Scientist: A tryptophan stands on a strand amid other aromatic residues of our target, a cyclophilin TM1367-like domain-containing protein from an Acidobacteriota bacterium. The binder is a nanobody, numbered sequentially rather than by an antibody scheme.

The target sequence is: MAQSLTHKIKLIIGGLEFQAQLNDSKTARAVWKKLPLTERGQFWGEEIYFSIPVKEPPENPLEVVDKGTLAYWPPGNAMCIFWGPTPMSHGKECRPASPVNVIGEITSDLSLLKTLTNANVTVEKVE

The starting nanobody is: QVQLQESGGGLVQAGGSLRLSCAGSGRLSDADQIAWFRQAPGKEREFVSSIFLGIGVNVYRDSVKGRFTIARDNAANAVYLQMNSLKPEDTAVYYCAAYEPSESQWYWGQGTQVTVSS

Predicted complex (target, then binder):
């Protein structure tokens, strides 16, 4: 059985909607239980991060992630959204400030993320 | 507009310590992140350490973790890098940088030389 991507979510970032899903990790389940979330995020290169009311230790943490990854950054208790290079990246990679727990991915078109002018984020369950 | 000034570099024997300072002309707390980078001759600039000022989180390159400590002093409007157990491989020009998210760019200091002799 593929790890269930049964937890469909909607991201509203700077007024734009993106379809996404959470994976079946322990961290992702903890995030799911706290939805909906509305937070003021910060841009960090081609990444947005924002603190969330979730405390989870490292879980299979990665130093580099794919474009469209949703992640959790334990040092900041933060959810992260990646779509390209960050200030830590070498070249085109998506590199977190330190290793992150991958919790999901954006499933819709990423190109609109490059047009964002603010990092206000709402994360909600999809019925 | 933030202008950054590094100090504290110099020559030190392996195993020794140095403390670098990064002072800003504007309030450093207005930046999202203050970081130290370094560049050895013939190599690319590499990340060393940073502090995310809004959330108080410190980050370190693996090779310096446990040897280097980043800290801020709001009263002095400064960020420090305490470097202990220095190795010849730490020899580089060390740069302080501030990341401004509204401008999506780093603002760099002029750099300070650190030379670790064996």
């Amino acid at each position: 059985m593929a790890q269930s991507l049964t937890h469909k979510i909607k991201l509203i970032i700077g007024g734009l909607e993106f379809q996404a899903q959470l994976n079946d990790s322990k961290t992702a389940r903890a995030v799911w239980k706290k939805l909906p979330l509305t937070e003021r995020g910060q841009f960090w290169g081609e990444e947005i991060y924002f603190s969330i009311p979730v405390k989870e230790p490292p879980e299979n943490p990665l130093e580099v992630v794919d474009k469209g990854t949703l992640a959790y950054w334990p040092p900041g208790n933060a959810m992260c959204i990646f779509w390209g290079p960050t200030p830590m990246s070498h070249g085109k990679e998506c590199r977190p400030a330190s290793p992150v727990n991958v919790i999901g991915e954006i499933t819709s078109d990423l190109s609109l993320l490059k047009t964002l002018t603010n990092a206000n984020v709402t994360v909600e369950k999809v019925e | 507009q933030v202008q950054l000034q590094e100090s504290g570099g110099g020559l030190v024997q392996a195993g020794g310590s140095l403390r670098l300072s990064c002072a800003g002309s504007g309030r450093l707390s207005d930046a999202d992140q203050i970081a130290w980078f370094r560049q050895a001759p013939g190599k690319e600039r590499e990340f060393v350490s940073s502090i995310f000022l809004g959330i108080g989180v410190n980050v370190y390159r693996d090779s310096v973790k446990g040897r280097f400590t980043i800290a801020r002093d709001n009263a002095a409007n400064a960020v420090y890098l305490q470097m202990n157990s220095l190795k010849p491989e730490d020899t580089a020009v060390y740069y302080c940088a501030a990341y401004e998210p509204s401008e999506s760019q780093w603002y760099w200091g002029q750099g300070t030389q650190v030379t670790v002799s064996s």

Colleague: Every structure and binding outcome here is a model's prediction, with no assay behind it. Substituted residues are the binder's, and the partners they touch are the target's. Each candidate is compared with the parent sequence, the best design so far.

Scientist: Take p.Gln33Trp, p.Val57His and p.Pro101Val. Gln33 in CDR1 hydrogen-bonds to Trp44, Val57 in CDR2 rests against Trp73 and Pro75, and Pro101 in CDR3 grazes Gln42 and Phe43. Which binds more strongly, candidate or parent?

Colleague: The parent is predicted to, by far. The candidate has no reliable modelled placement, so contacts cannot show which substitution is responsible.

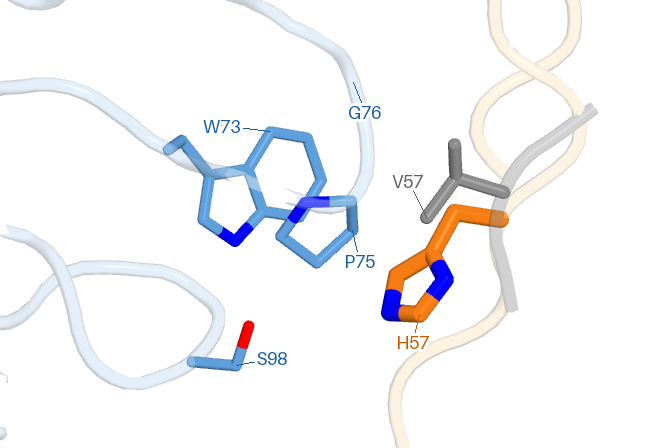
Position 57 with p.Val57His, the old side chain gray, the new one orange, and target residues including Trp73 and Pro75 blue. Each close-up shows one of several predicted models, with close polar atoms joined by dashes; a bond that most other predictions lack is treated as absent in the text.

Scientist: Is p.Pro101Ser alone, replacing that lightly touching proline, worse for binding?

Colleague: No, it is predicted to be better, and joins the parent sequence. Ser101 lies against Phe43 and hydrogen-bonds to its backbone. The gain plausibly comes from a hydroxyl reaching exposed strand backbone, which proline's ring cannot bond to.

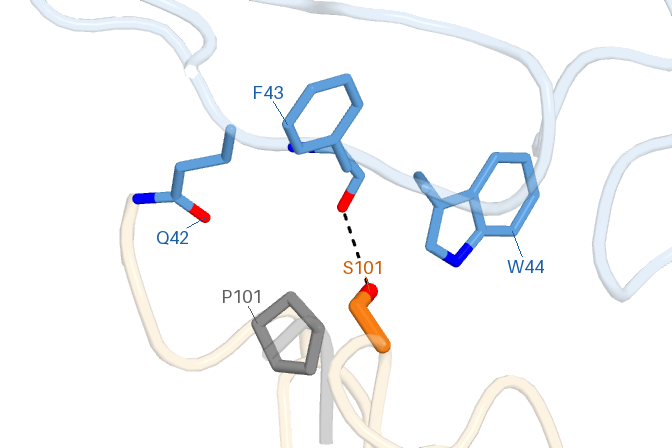
The p.Pro101Ser substitution beside target Gln42, Phe43 and Trp44.

Scientist: Consider p.Asp32Asn, p.Gln33Glu and p.Trp106Tyr. Asp32 in CDR1 skims Gln42 and Phe43, Gln33 bonds to Trp44, and Trp106 in CDR3 contacts Pro87 and bonds to its backbone. Better, worse or the same?

Colleague: Better in the model, and all three carry forward. Asn32 meets Gln42 and bonds to the Phe43 backbone, Glu33 keeps the Trp44 bond, and Tyr106 stays against Pro87 without the backbone bond. A carboxylate may suit the indole NH of Trp44, but no substitution is isolated here.

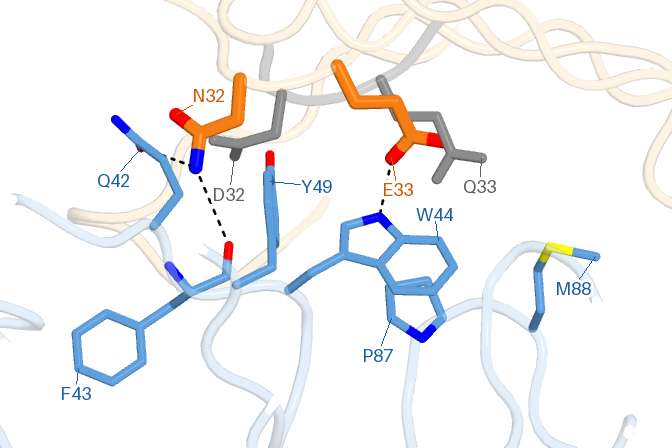
The p.Asp32Asn and p.Gln33Glu substitutions near target Gln42, Phe43 and Trp44.

Scientist: Glu33 holds Trp44, while Ile55 in CDR2 touches Tyr49 and Trp73. True or false: with p.Glu33Gly and p.Ile55Leu, the nanobody no longer binds as well.

Colleague: True, predicted binding is far weaker. Leu55 keeps those partners and adds Gly76, but Gly33 only brushes Tyr49, and binder Tyr99 and Ser101 lose their bonds to the target backbone. Removing the side chain that holds Trp44 seems the likelier cause.

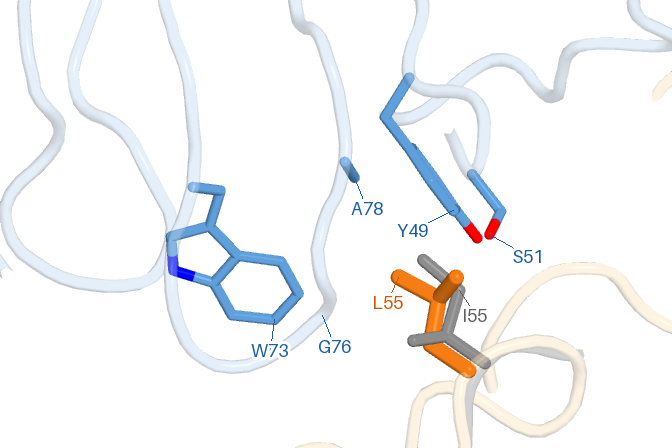
The p.Ile55Leu substitution beside target Tyr49, Trp73 and Gly76.

Scientist: How does a candidate with p.Glu33Gln, p.Tyr99Arg and p.Tyr106Thr stack up? Glu33 bonds to Trp44, and both CDR3 tyrosines touch Pro87, with Tyr99 also meeting Trp44 and bonding to the Gly45 backbone.

Colleague: Far behind, as modelled. The nanobody shifts: Gln33 bonds to Tyr49 and the Phe43 backbone, Arg99 leans on Phe43, and Thr106 has no lasting partner. Losing both rings beside Pro87 may unseat it.

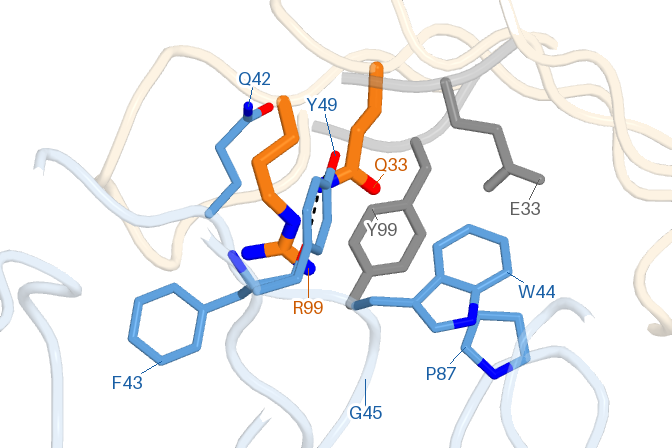
The p.Glu33Gln and p.Tyr99Arg substitutions near target Phe43, Trp44 and Pro87.

Scientist: In CDR2, Phe52 nestles among Trp44, Trp73 and Ala97, and Val59 touches the latter two. Rank p.Phe52Ile with p.Val59Leu against the parent sequence.

Colleague: The parent is expected to bind much more strongly. Ile52 scarcely reaches Tyr49 and Trp73, and Leu59 retains only Ala97. A branched side chain probably cannot replace a flat ring between the tryptophans, though Leu59 may share the blame.

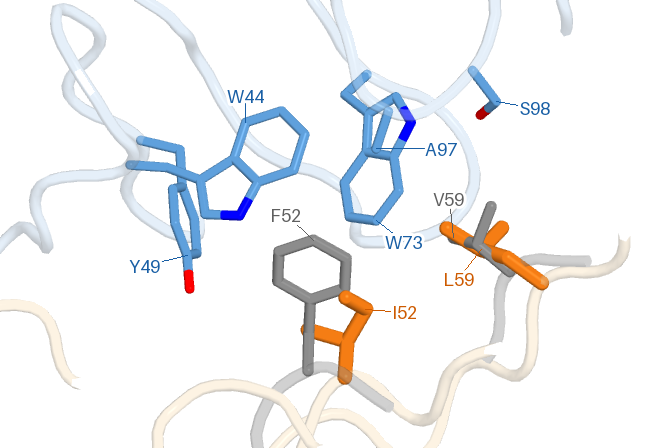
The p.Phe52Ile and p.Val59Leu substitutions among target Trp44, Trp73 and Ala97.

Scientist: Is a candidate with p.Asn32Gln, p.Phe52Tyr and p.Val59Thr worse? It alters the same CDR2 pair, plus the asparagine contacting Gln42 and Phe43.

Colleague: Yes, far worse by prediction. Gln32 keeps its contacts and adds a bond to Tyr49, but Tyr52 and Thr59 rest only on Trp73. Their hydroxyls may fit poorly in this largely nonpolar patch.

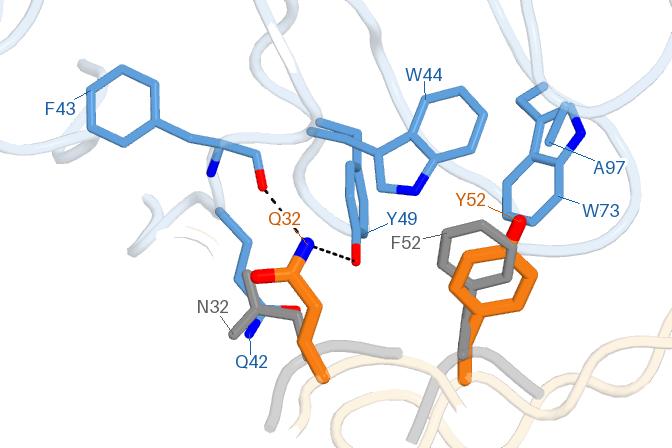
The p.Asn32Gln and p.Phe52Tyr substitutions near target Gln42, Trp44, Tyr49 and Trp73.

Scientist: With p.Glu33Trp alone, replacing the glutamate bonded to Trp44, is binding better, worse or the same?

Colleague: Much worse, the model says. Trp33 lies against Trp44 and Pro87 but bonds to the Phe43 backbone instead, while binder Tyr99 loses Trp44 and Gly45. Extra bulk apparently disturbs its neighbours without making up for the original hydrogen bond.

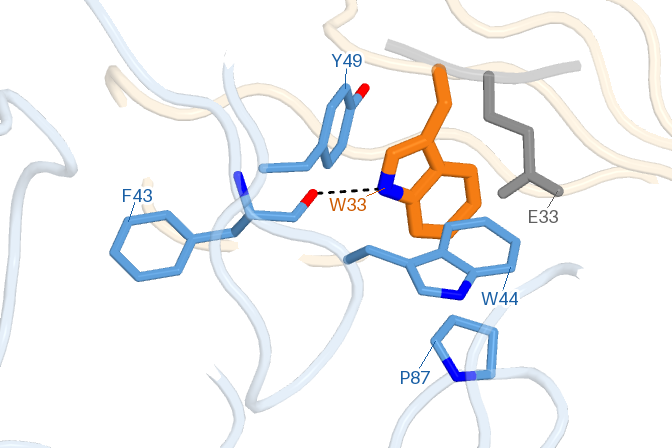
The p.Glu33Trp substitution beside target Phe43, Trp44 and Pro87.

Scientist: Tyr99 contacts Trp44, Gly45 and Pro87, and Ser101 bonds to Phe43. True or false: p.Tyr99Val with p.Ser101Glu weakens binding.

Colleague: False; predicted binding is about equal, and the parent sequence stays. Val99 makes no persistent contact, but Glu101 forms a salt bridge with Arg40, which binder Ser102 also hydrogen-bonds. These gains may offset the losses, or Tyr99 may contribute little.

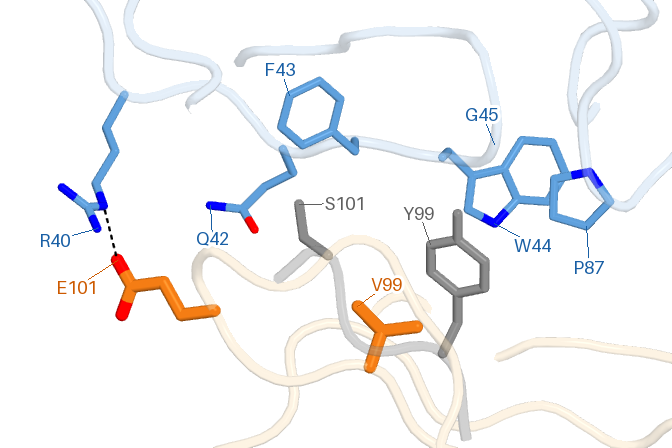
The p.Tyr99Val and p.Ser101Glu substitutions near target Arg40, Phe43 and Trp44.

Scientist: How does p.Phe52Arg with p.Tyr106His compare, replacing the ring between the target tryptophans and a ring against Pro87?

Colleague: It falls far behind in the prediction, with no dependable bound arrangement. Burying a charge at position 52 could be costly, but there are no contacts to confirm that.

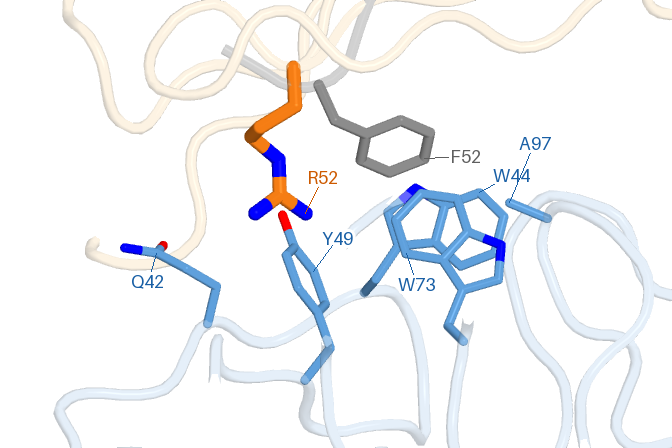
The p.Phe52Arg substitution laid onto the earlier design's pose, near target Trp44 and Trp73.

Scientist: Ile55 touches Tyr49 and Trp73, and Tyr99 still meets Trp44, Gly45 and Pro87. Which binds more strongly, the parent or a candidate with p.Ile55Phe and p.Tyr99Ile?

Colleague: The candidate appears stronger in the model and becomes the parent sequence. Phe55 spans Tyr49, Trp73, Gly76 and Ala78. Ile99 merely grazes Phe43, and binder Asn32 and Ser101 lose their bonds to that residue's backbone, but framework Phe37 and Phe47 reach Pro87, with Phe47 also meeting Trp44. Broader nonpolar contact probably explains the gain, and either substitution could contribute.

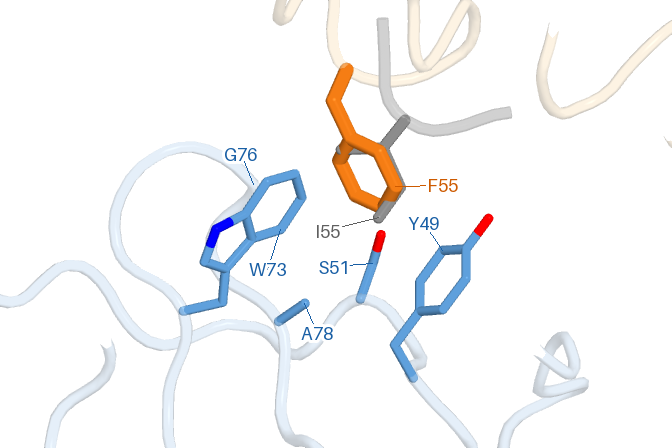
The p.Ile55Phe substitution among target Tyr49, Trp73, Gly76 and Ala78.

Scientist: Glu33 both leans on Trp44 and hydrogen-bonds to it. Is p.Glu33Val worse?

Colleague: Yes, computed binding is far worse. Val33 still touches Trp44, but its side chain cannot hydrogen-bond, and binder Tyr106 also loses the bond it makes to Trp44 in this parent. That suggests nonpolar contact alone is insufficient here.

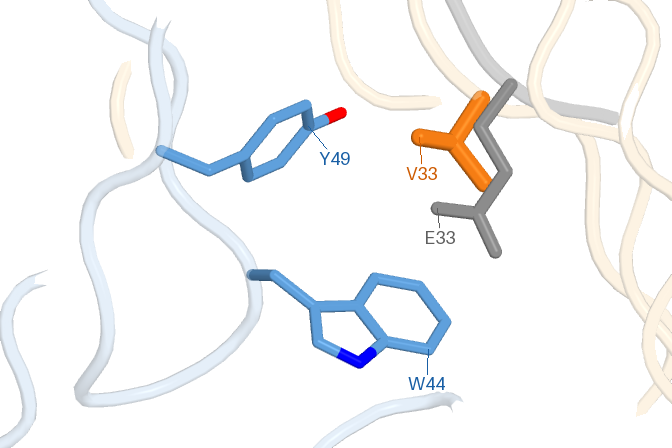
The p.Glu33Val substitution beside target Trp44 and Tyr49.

Scientist: In CDR3, Ser104 touches Phe43, while Gln105 has no consistent partner. Is p.Ser104Asn with p.Gln105Ser better, worse or the same?

Colleague: Worse, by prediction. Asn104 still touches Phe43 and Ser105 remains unengaged, so the contacts do not explain the decline.

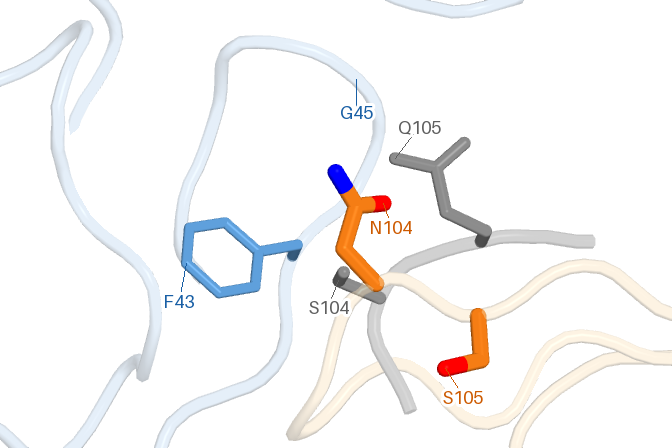
The p.Ser104Asn and p.Gln105Ser substitutions near target Phe43 and Gly45.

Scientist: Phe52 and Phe55 share Tyr49 and Trp73, with the former also on Trp44 and Ala97 and the latter on Gly76 and Ala78. True or false: p.Phe52Glu with p.Phe55Leu binds less well.

Colleague: True, it is predicted to bind far less well, and its position on the target is uncertain. Removing both rings and putting a carboxylate among aromatic residues plausibly undermines the interface.

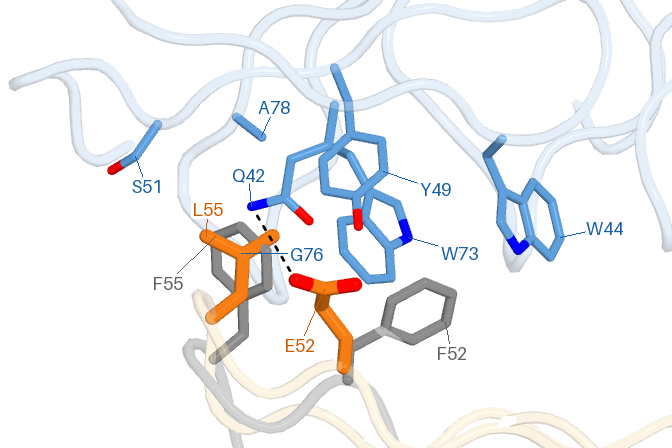
The p.Phe55Leu and p.Phe52Glu substitutions near target Trp44, Tyr49 and Trp73.

Scientist: Where does a candidate with p.Phe55Ile, p.Val57Ile and p.Val59Gln stand? Phe55 covers that same patch, Val57 touches Trp73 and Pro75, and Val59 touches Ala97.

Colleague: Far behind the parent, as computed. The nanobody moves, and its framework loses Trp44 and Pro87. Ile55 keeps only Trp73, Ile57 retains both partners, and Gln59 meets Trp73 and bonds to Ser98. New hydrogen bonds, including some from binder Asn32, seem not to repay the lost packing.

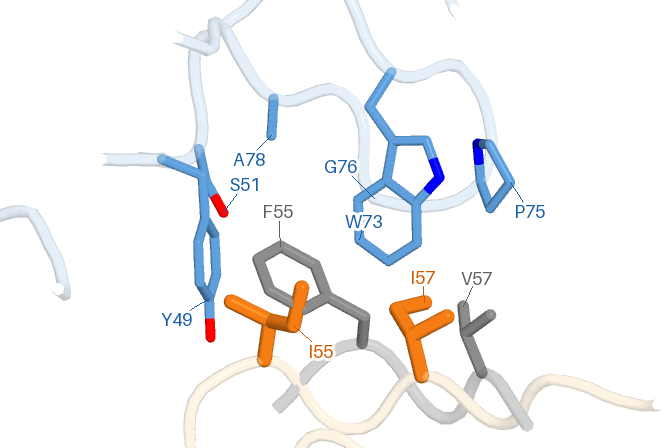
The p.Phe55Ile and p.Val57Ile substitutions beside target Tyr49, Trp73 and Pro75.

Scientist: Rank p.Ser104Asn alone, replacing the serine against Phe43. Is candidate or parent stronger?

Colleague: The parent has the stronger predicted binding. Asn104 keeps Phe43, and binder Asn32 and Ser101 gain hydrogen bonds, but binder Glu33, Phe37 and Phe55 lose packing against Trp44, Pro87 and Ala78, respectively. The larger side chain may nudge the interface out of its close fit.

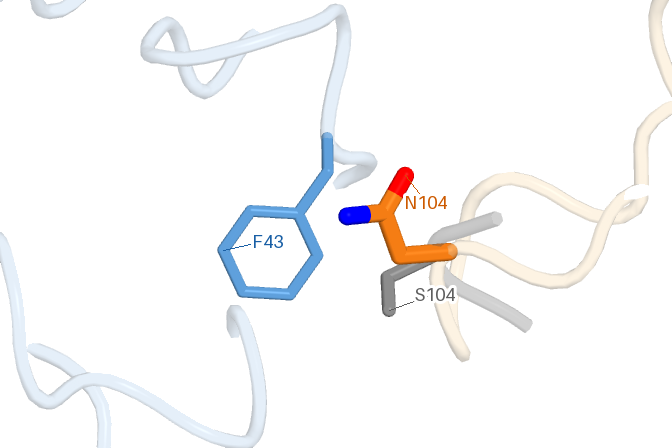
The p.Ser104Asn substitution beside target Phe43.

Scientist: Is a candidate with p.Glu33Tyr, p.Phe52Leu and p.Phe55Trp worse? It replaces the glutamate bonded to Trp44 and both rings against Tyr49 and Trp73.

Colleague: Yes, far worse in the model, which finds no convincing way to seat it. Losing Glu33 and Phe52 is a likely cause, so Trp55 cannot be judged separately.

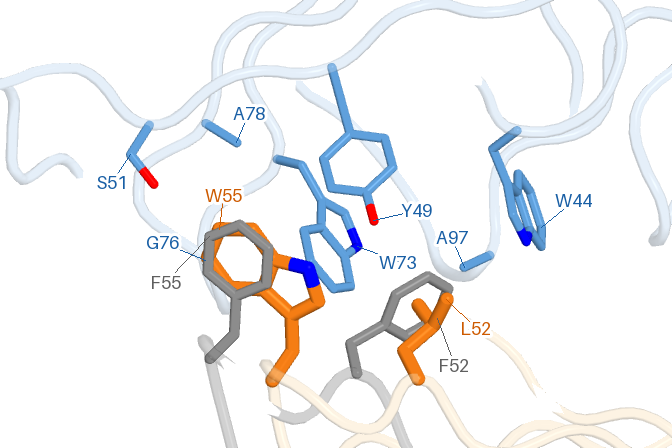
The p.Phe55Trp and p.Phe52Leu substitutions among target Trp44, Tyr49 and Trp73.

Scientist: Which design is best overall?

Colleague: The one carrying p.Asp32Asn, p.Gln33Glu, p.Ile55Phe, p.Tyr99Ile, p.Pro101Ser and p.Trp106Tyr. It is predicted to bind far better than the start, with moderate confidence in its modelled interface.

Its sequence is: QVQLQESGGGLVQAGGSLRLSCAGSGRLSDANEIAWFRQAPGKEREFVSSIFLGFGVNVYRDSVKGRFTIARDNAANAVYLQMNSLKPEDTAVYYCAAIESSESQYYWGQGTQVTVSS

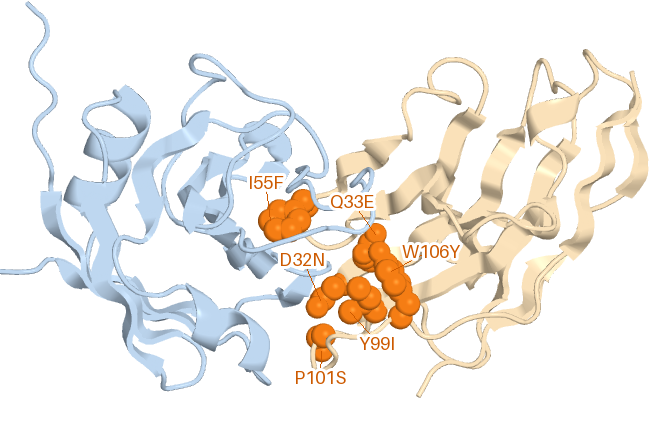
The whole final complex, with the target pale blue, the binder pale orange and side chains that differ from the start as orange spheres.

Scientist: What does this target want from a binder?

Colleague: The predictions favor nonpolar cover over target Trp44, Tyr49 and Trp73, supplied by binder Phe52 and Phe55, with compact valines at 57 and 59 alongside. They also favor a hydrogen-bond acceptor for Trp44 at binder position 33, glutamate in the best design. Around that core, binder Phe37, Phe47 and Tyr106 cover target Pro87, binder Asn32 bonds to target Gln42, and serine is preferred over proline at 101 and over asparagine at 104. Position 99 need not be aromatic.

They argue against valine or tryptophan at 33, and against trading close packing for extra hydrogen bonds. Every candidate that replaces Phe52 or puts a polar side chain at 57 or 59 also fares far worse, though always with other substitutions present, so the predictions favor keeping that ring and its nonpolar neighbours.